User: Which surface of the target does this minibinder cover? The target is the ribosomal protein S18 acetylase RimI from Anoxynatronum.

Target sequence: MKIQYHQSSLQDAPDMFTLFQQLKQEQQEVSFTDATNTEDIITWMNTEGNYFYVARTNQQVIGVLRATRGTCEQQHACHVTIAVSSDYRQQGIAKSLVLFGLSDLKTAGVKIARALIFSDNKASLNTLMAAGFSISGSIVKHHYHHQRNTYIDDVILFKEL

Starting binder: SLEGLSPEERERARRVDEILDREAETTGDILERILEAEEAPEGRAEAIEEIRAAIDKAEARVARYAALGPEERRQLGLFIAYARAMLARVEALL

Co-folded model of the target and the binder:
């Protein structure tokens, strides 16, 4: 199977919406699931400081990386969020998409990428650590996890570009 | 980008990438085991000692990887330190 990586275009937006609806129905906590239609996604892509990257086949978008760049004194930094289809996990796609997006963000002048990841999100932690992110801190016991009956941290990750 | 790197520099970069893949998976497993030990009082003390041993082994591996430079060692060391801090919170429940 051939996976293509590129910065998103308007042609990707319907397939991005399909992915987000899949993730929403699976009850995964991702930022992208608040889109109500394709036009929301187009609006997001047209917002200054937002960068979207896709991993896709000819038939579907299978992963999305969003980078939101800071403003003013924080223009050198971005915050990243990544989501990959549950059908395609454990194939290195998330890592490849992150590395592709960070390479492009570097050419755009971004100096550092950050992420906040729940301490029980093994897949995202593995992906970002493998992509060269390091930990700068945590927000200890920031969320209660009802199924685990315990509190989880937000882990603060970063990678200088 | 590996362009402009000597053959030796490219090989080091590949070894570093492989190490990061392996240690990331190990770290994720360790953190999950710590959360499981926090969830379940039964067997907690034994789980803590098994997890501590896994962390010690990870620290020893990081110290021995010839391909790692100071920055990669610092990156992995910070994750090890975080895992130890999480484990200490679980140990306090004993």
């Amino acid at each position: 199977m051939k996976i293509q990586y590129h910065q998103s275009s308007l042609q990707d937006a319907p397939d991005m919406f399909t992915l987000f609806q899949q993730l929403k129905q699976e009850q995964q906590e991702v930022s992208f699931t608040d889109a109500t239609n394709t036009e929301d996604i187009i609006t997001w892509m047209n917002t200054e400081g937002n960068y979207f990257y896709v991993a896709r086949t000819n038939q579907q978008v299978i992963g999305v990386l969003r980078a939101t760049r800071g403003t003013c004194e924080q223009q050198h930094a971005c915050h990243v969020t990544i989501a990959v289809s549950s059908d395609y996990r454990q194939q290195g796609i998330a890592k490849s998409l992150v590395l592709f997006g960070l390479s492009d963000l570097k050419t755009a002048g971004v100096k550092i990428a950050r992420a906040l990841i729940f301490s029980d999100n093994k897949a995202s932690l593995n992906t970002l650590m493998a992509a060269g992110f390091s930990i700068s801190g945590s927000i200890v016991k920031h969320h209660y996890h009802h199924q685990r009956n315990t509190y989880i941290d937000d882990v603060i990750l970063f990678k200088e570009l | 980008s590996l362009e402009g790197l000597s053959p030796e520099e490219r090989e080091r970069a590949r070894r570093v990438d492989e190490i990061l893949d392996r240690e990331a998976e190990t770290t994720g497993d360790i953190l999950e085991r710590i959360l499981e030990a926090e969830e379940a009082p039964e067997g907690r003390a034994e789980a803590i000692e098994e997890i501590r041993a896994a962390i010690d082994k990870a620290e020893a591996r990081v110290a021995r990887y010839a391909a790692l430079g100071p920055e990669e060692r610092r990156q992995l060391g910070l994750f090890i330190a975080y895992a130890r801090a999480m484990l200490a919170r679980v140990e306090a429940l004993l």

Expert: It covers a patch of helices, strands and loops. The binder's helix 1 runs past the target's Lys95, Lys122, Met129 and Arg148, while helix 3 lies along the stretch from Gly132 to Val140 and reaches Asp153. All structures and binding effects here are computed predictions, not experimental findings.

User: What happens on mutating the binder's arginine 89 to tyrosine?

Expert: Predicted affinity is much lower. Arg89, in helix 3, forms a salt bridge with the target's Asp153 and rests against Val140. Tyrosine cannot supply that charge, but this variant has no reliably modelled binding position, so its contacts are unknown.

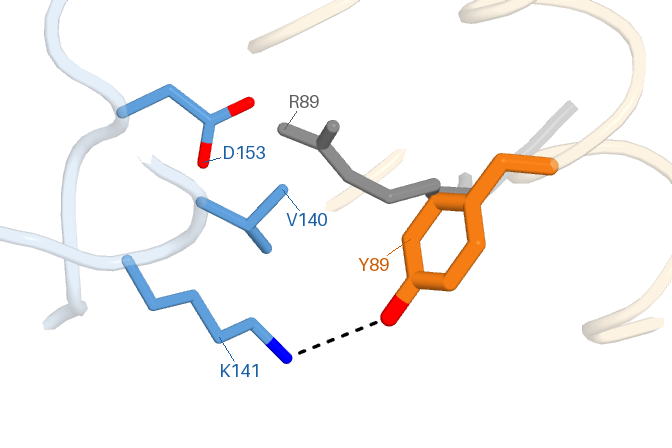
Arginine 89 to tyrosine near Val140, Lys141 and Asp153, with the old side chain gray, the new one orange and target residues blue. In every panel, a dashed line is a polar contact in that particular model; a bond that most other predictions lack is treated as absent in the text.

User: And alanine 24 to asparagine, in helix 1?

Expert: Predicted affinity is about the same. Ala24 nestles against the target's Asn126, Met129 and Ala130, whereas asparagine keeps only Met129. Elsewhere, salt bridges form to the target's Lys122 and Lys141 and one to Lys95 is lost, so the changes may cancel.

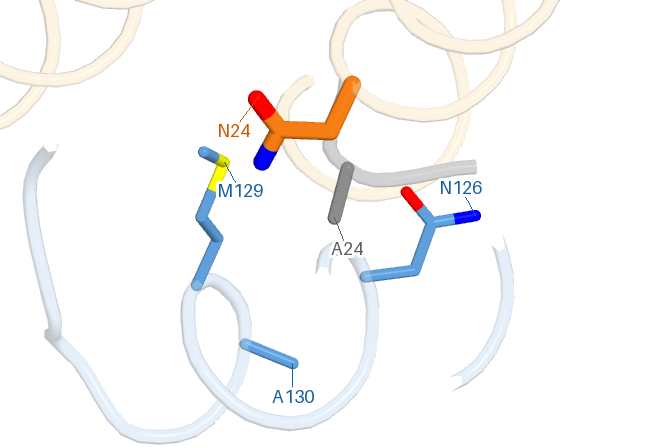
Alanine 24 to asparagine beside the target's Asn126, Met129 and Ala130.

User: What about leucine 35 to valine with arginine 89 to lysine?

Expert: This pair gives a much lower predicted affinity. Valine, in helix 1, still meets the target's Asp120. Lysine keeps the Asp153 salt bridge but loses Val140, and the binder's Tyr82 loses its hydrogen bond to Asp153. Positive charge alone may not replace arginine's reach and broad hydrogen-bonding tip, though valine could also be responsible.

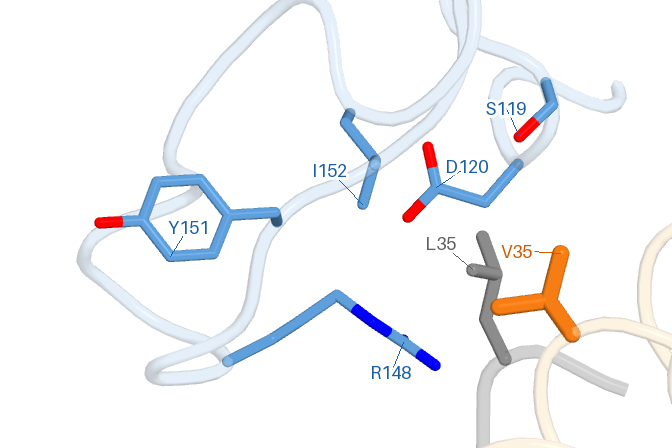
Leucine 35 to valine near the target's Ser119, Asp120 and Arg148.

User: Suppose aspartate 29 goes to glutamate and glutamate 32 to lysine?

Expert: Predicted affinity is lower. Both helix 1 residues now touch the target's Lys122, but the salt bridge from position 29 is gone, although the binder's Glu25 gains one. Glu32 has no consistent target contact, and replacing it with lysine brings like charges together, a plausible cost.

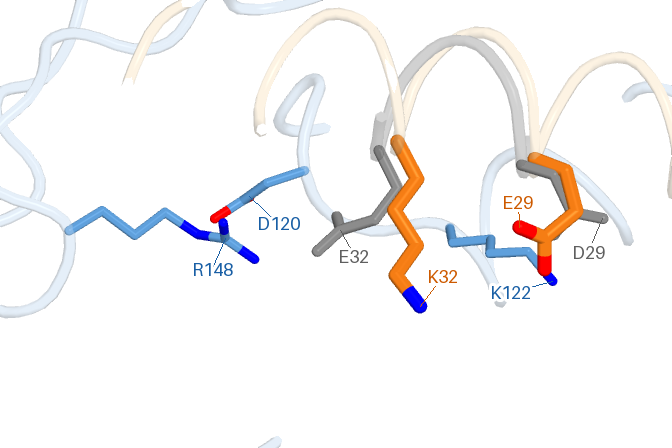
Aspartate 29 to glutamate and glutamate 32 to lysine near the target's Asp120, Lys122 and Arg148.

User: How about leucine 35 to histidine with glutamine 75 to tyrosine?

Expert: There is little change in predicted affinity. Histidine keeps the Asp120 contact and adds hydrogen bonds to the target's Ser119. In helix 3, Gln75 hydrogen-bonds to the backbone of the target's Met129 and Phe133; Tyr75 gives this up for a backbone hydrogen bond to Ser134 and contact with Phe158. The gains and losses may balance.

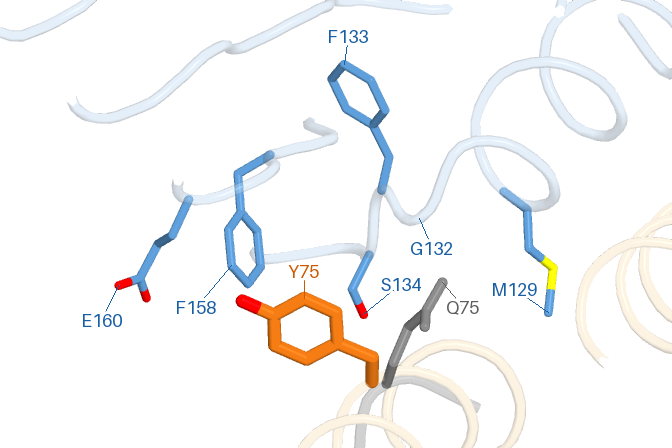
Glutamine 75 to tyrosine near the target's Met129, Phe133, Ser134 and Phe158.

User: What does aspartate 29 to glutamate do alone?

Expert: It leaves predicted affinity essentially unchanged. The longer acid only grazes the target's Lys122, so that particular salt bridge seems dispensable when the charge stays. This points to Lys32 as the likelier problem in the earlier pair.

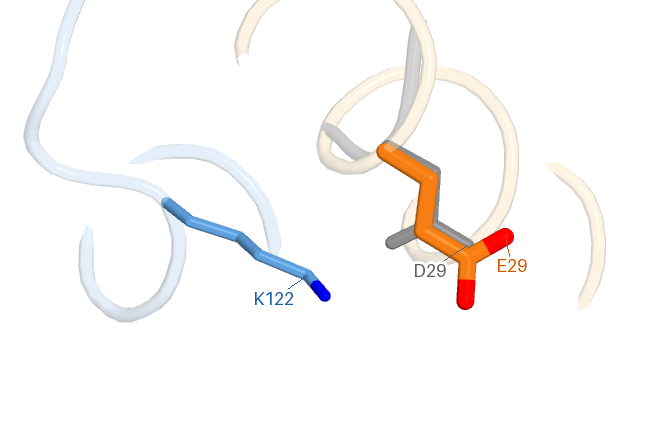
Aspartate 29 to glutamate beside the target's Lys122.

User: And glutamate 23 to lysine?

Expert: Predicted affinity is far lower. Glu23, in helix 1, only brushes the target's Met129, and lysine makes no lasting contact, while the binder's Glu39 gains one with Thr150. These contacts do not explain the drop. The charge reversal might disturb the binder itself or its attraction to the target's lysines.

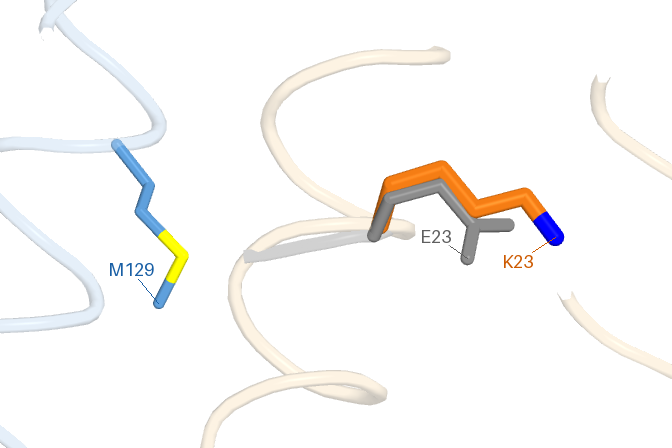
Glutamate 23 to lysine near the target's Met129.

User: What comes of alanine 24 to isoleucine?

Expert: Predicted affinity is higher, and this variant becomes the working design. Isoleucine lies against the target's Asn126 and Met129, without Ala130, and its larger nonpolar surface may suit the methionine. Helix 1 also exchanges salt bridges: Asp17 and Asp21 lose the target's Lys95, while Glu25 gains Lys122 and Glu38 gains Lys141. The benefit could come from either change.

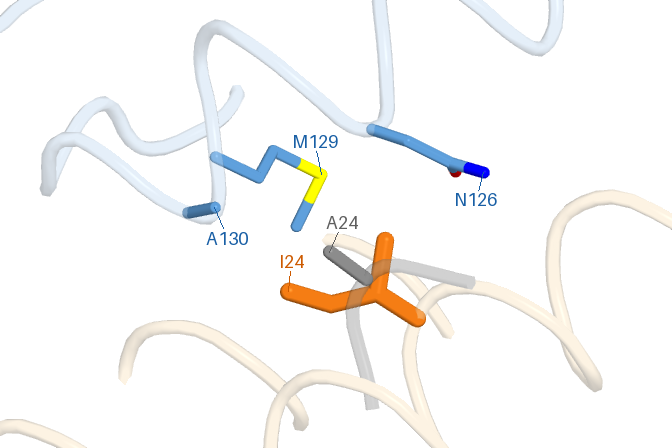
Alanine 24 to isoleucine beside the target's Asn126, Met129 and Ala130.

User: On that design, what does methionine 86 to glutamine do?

Expert: The variant has a lower predicted affinity. Met86, in helix 3, skims the target's Asp153, and glutamine is similarly marginal against Ser138 and Asp153. The binder's Tyr82 loses its hydrogen bond to Asp153, and Glu38 its salt bridge. A polar side chain here may support the neighbouring interface less well.

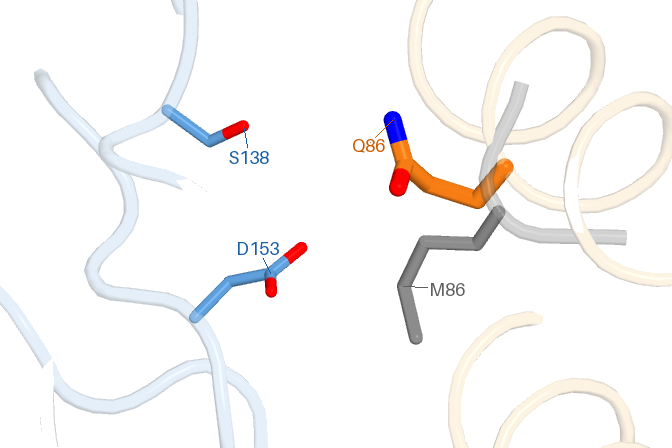
Methionine 86 to glutamine near the target's Ser138 and Asp153.

User: And aspartate 29 to phenylalanine?

Expert: Predicted affinity is lower than the working design's. The ring leans against the target's Lys122 but cannot replace the salt bridge. Since glutamate is tolerated here, the missing negative charge or the added bulk probably matters more than the exact pairing.

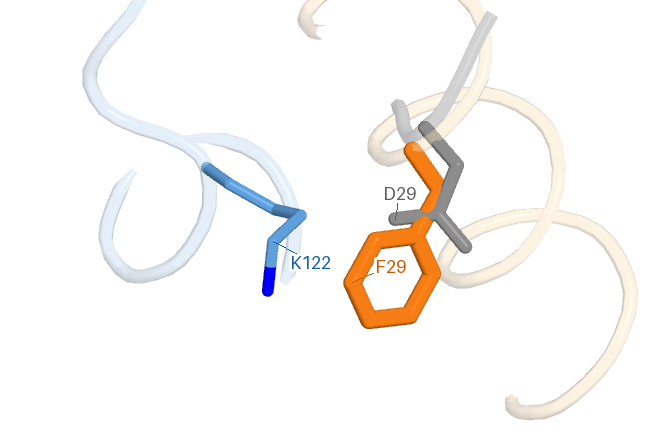
Aspartate 29 to phenylalanine beside the target's Lys122.

User: What about leucine 35 to arginine with phenylalanine 79 to asparagine?

Expert: Together they make predicted affinity lower. Leu35 touches the target's Asp120 and Arg148; arginine keeps Asp120 but puts positive charge close to Arg148. In helix 3, Phe79 sits against the target's Met129 and Ile135, which asparagine hardly reaches in this variant. Repulsion and lost packing are both possible causes.

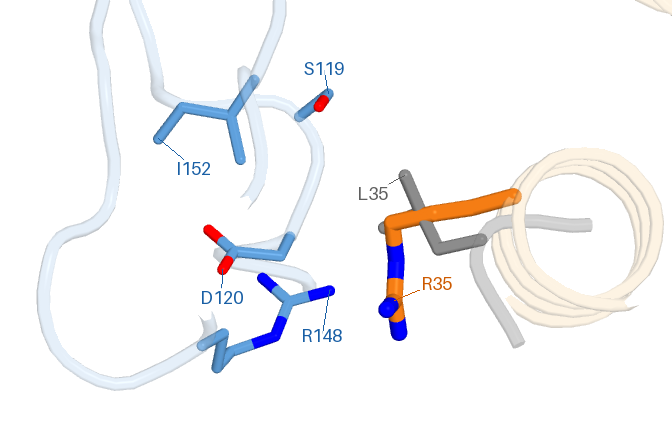
Leucine 35 to arginine near the target's Ser119, Asp120 and Arg148.

User: What if isoleucine 24 returns to alanine, with leucine 78 to arginine?

Expert: Predicted affinity is higher, making this the working design. Ala24 regains the target's Ala130, and the Lys95 salt bridges return in place of those from Glu25 and Glu38. In helix 3, Leu78 only brushes the target's Ser134 and Ile135, whereas arginine settles against Ile135. Arg78 is now the sole difference from the start, so it appears to be the useful mutation, perhaps through its longer reach.

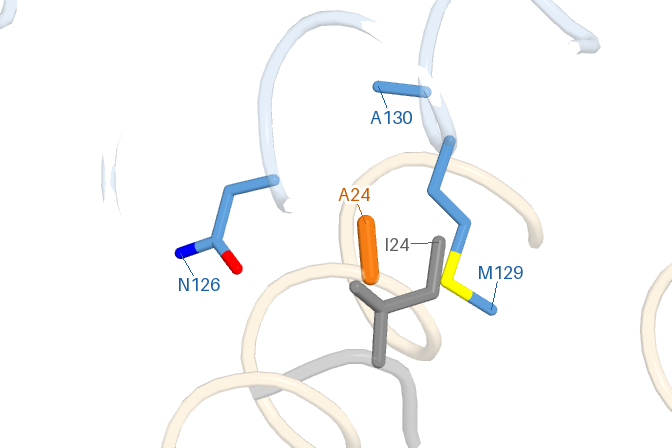
Isoleucine 24 to alanine beside the target's Asn126, Met129 and Ala130.

User: How does leucine 20 to glutamine fare?

Expert: Predicted affinity hardly moves. Leu20, in helix 1, has only glancing contact with the target's Met129, Ala130 and Gly132. Glutamine rests on Ala130, and the binder's Arg78 gains a hydrogen bond to Ser134. This edge position seems to accept either polar or nonpolar character.

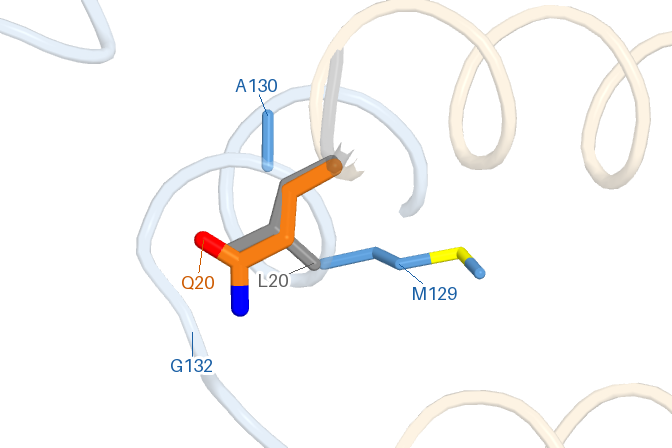
Leucine 20 to glutamine near the target's Met129, Ala130 and Gly132.

User: And alanine 24 to asparagine with glutamate 38 to aspartate?

Expert: The result is a far lower predicted affinity. Asn24 again keeps only the target's Met129, which the binder's Thr27 stops touching. Glu38, in helix 1, lightly contacts the target's Lys141, Thr150 and Tyr151; the shorter aspartate hydrogen-bonds to Thr150. Asn24 alone is neutral in the starting design, which casts suspicion on Asp38 or the combination without settling the cause.

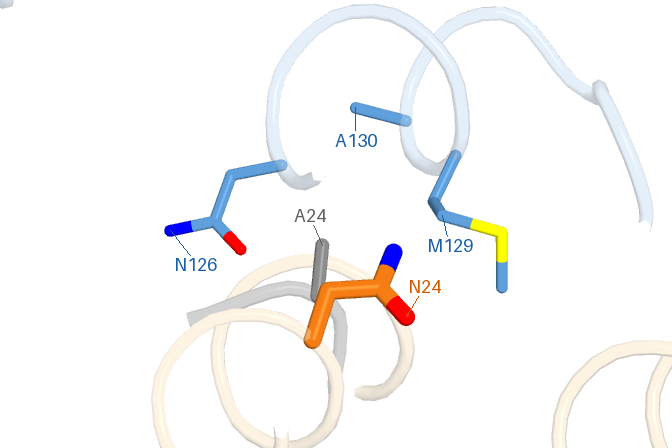
Alanine 24 to asparagine, from the paired variant, beside the target's Asn126, Met129 and Ala130.

User: What follows from aspartate 21 to serine with aspartate 29 to serine?

Expert: Predicted affinity is lower. In helix 1, Ser21 offers the target's Lys95 a hydrogen bond in place of a salt bridge, and Ser29 scarcely reaches Lys122. The binder's Glu25 picks up Lys122 and Asn126, apparently not enough to offset removing acids beside lysines. The share of each mutation is unknown.

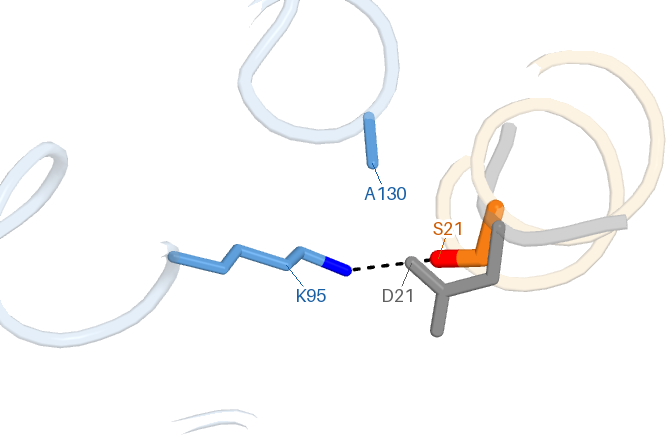
Aspartate 21 to serine near the target's Lys95 and Ala130.

User: What about phenylalanine 79 to asparagine by itself?

Expert: Here predicted affinity is higher, and the mutation joins Arg78 in the working design. Phenylalanine contacts the target's Met129, Ser134, Ile135 and Leu157. Asparagine keeps Met129 and Ile135 and hydrogen-bonds to the backbone of Phe133 and Ile135, while the binder's Arg78 gains a hydrogen bond to Ser134. An amide can both donate and accept, which probably suits this exposed backbone and outweighs losing the Tyr82 hydrogen bond to Asp153. The earlier variant with Asn79 lacks these backbone bonds and also differs at positions 24, 35 and 78, so context may matter.

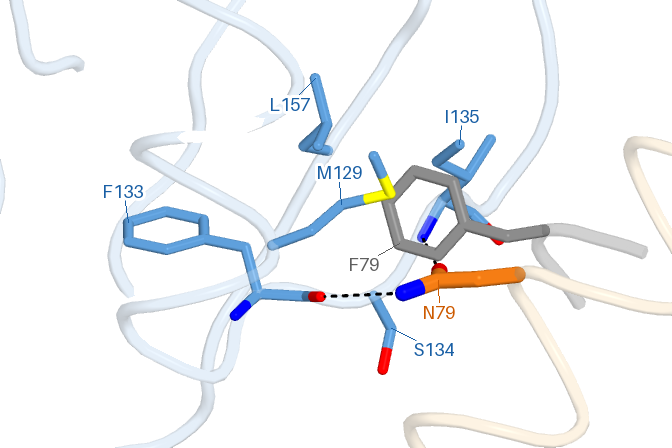
Phenylalanine 79 to asparagine near the target's Met129, Phe133, Ile135 and Leu157.

User: And arginine 78 to lysine?

Expert: Predicted affinity stays about level. Lysine loses the hydrogen bond to the target's Ser134 but still lies against Ser134 and Phe158. A long side chain with a charged tip may matter more than that bond.

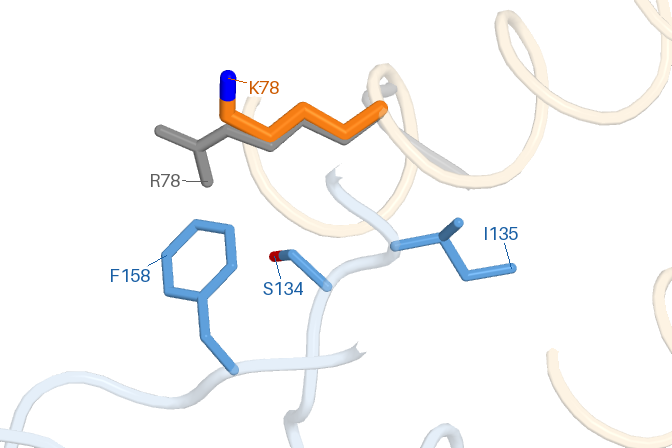
Arginine 78 to lysine near the target's Ser134, Ile135 and Phe158.

User: What does glutamate 32 to aspartate do?

Expert: It makes no appreciable difference to predicted affinity. In the working design, Glu32 forms a salt bridge with the target's Lys122, which the shorter aspartate only skims. The binder's Glu25 gains a hydrogen bond to Asn126. As at position 29, keeping negative charge nearby may suffice.

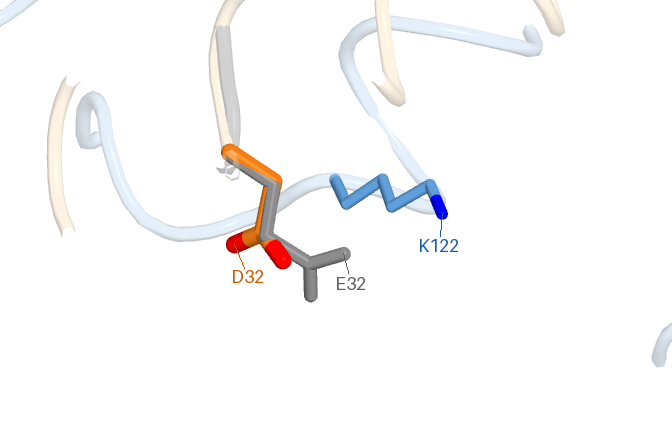
Glutamate 32 to aspartate beside the target's Lys122.

User: Which design is best overall?

Expert: The one carrying leucine 78 to arginine and phenylalanine 79 to asparagine. Its predicted affinity is much higher than the starting design's, and its interface is modelled with confidence.

Final binder: SLEGLSPEERERARRVDEILDREAETTGDILERILEAEEAPEGRAEAIEEIRAAIDKAEARVARYAALGPEERRQLGRNIAYARAMLARVEALL

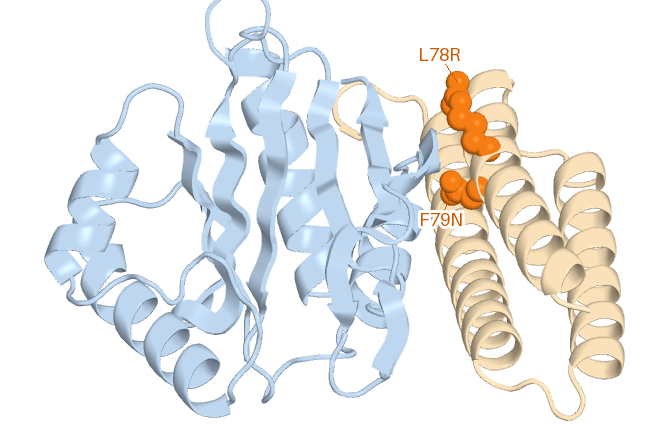
The whole final complex, with the target pale blue, the binder pale orange and the side chains that differ from the start as orange spheres.

User: So what does this target want from a binder?

Expert: In helix 3, the predictions favor Asn79 bonding to the target's backbone at Phe133 and Ile135, beside a long arginine or lysine at position 78 lying over Ser134 and Phe158. Gln75 adds backbone hydrogen bonds, Tyr82 covers Ile135, Gly137 and Ser138, and Arg89 pairs with Asp153.

In helix 1, they favor acids facing the target's positive residues: Asp17 and Asp21 at Lys95, Asp29 and Glu32 at Lys122, and Glu39 at Arg148. Either acid serves at 29 or 32. Position 24 suits a nonpolar side chain against Met129, and Leu35 covers Ser119 and Asp120.

The predictions argue against lysine at 23, phenylalanine at 29, glutamine at 86 and tyrosine at 89. With less certainty, because the evidence comes from paired mutations, they also discourage positive charge at 32 or 35, aspartate at 38, serines at 21 and 29, and Val35 combined with Lys89.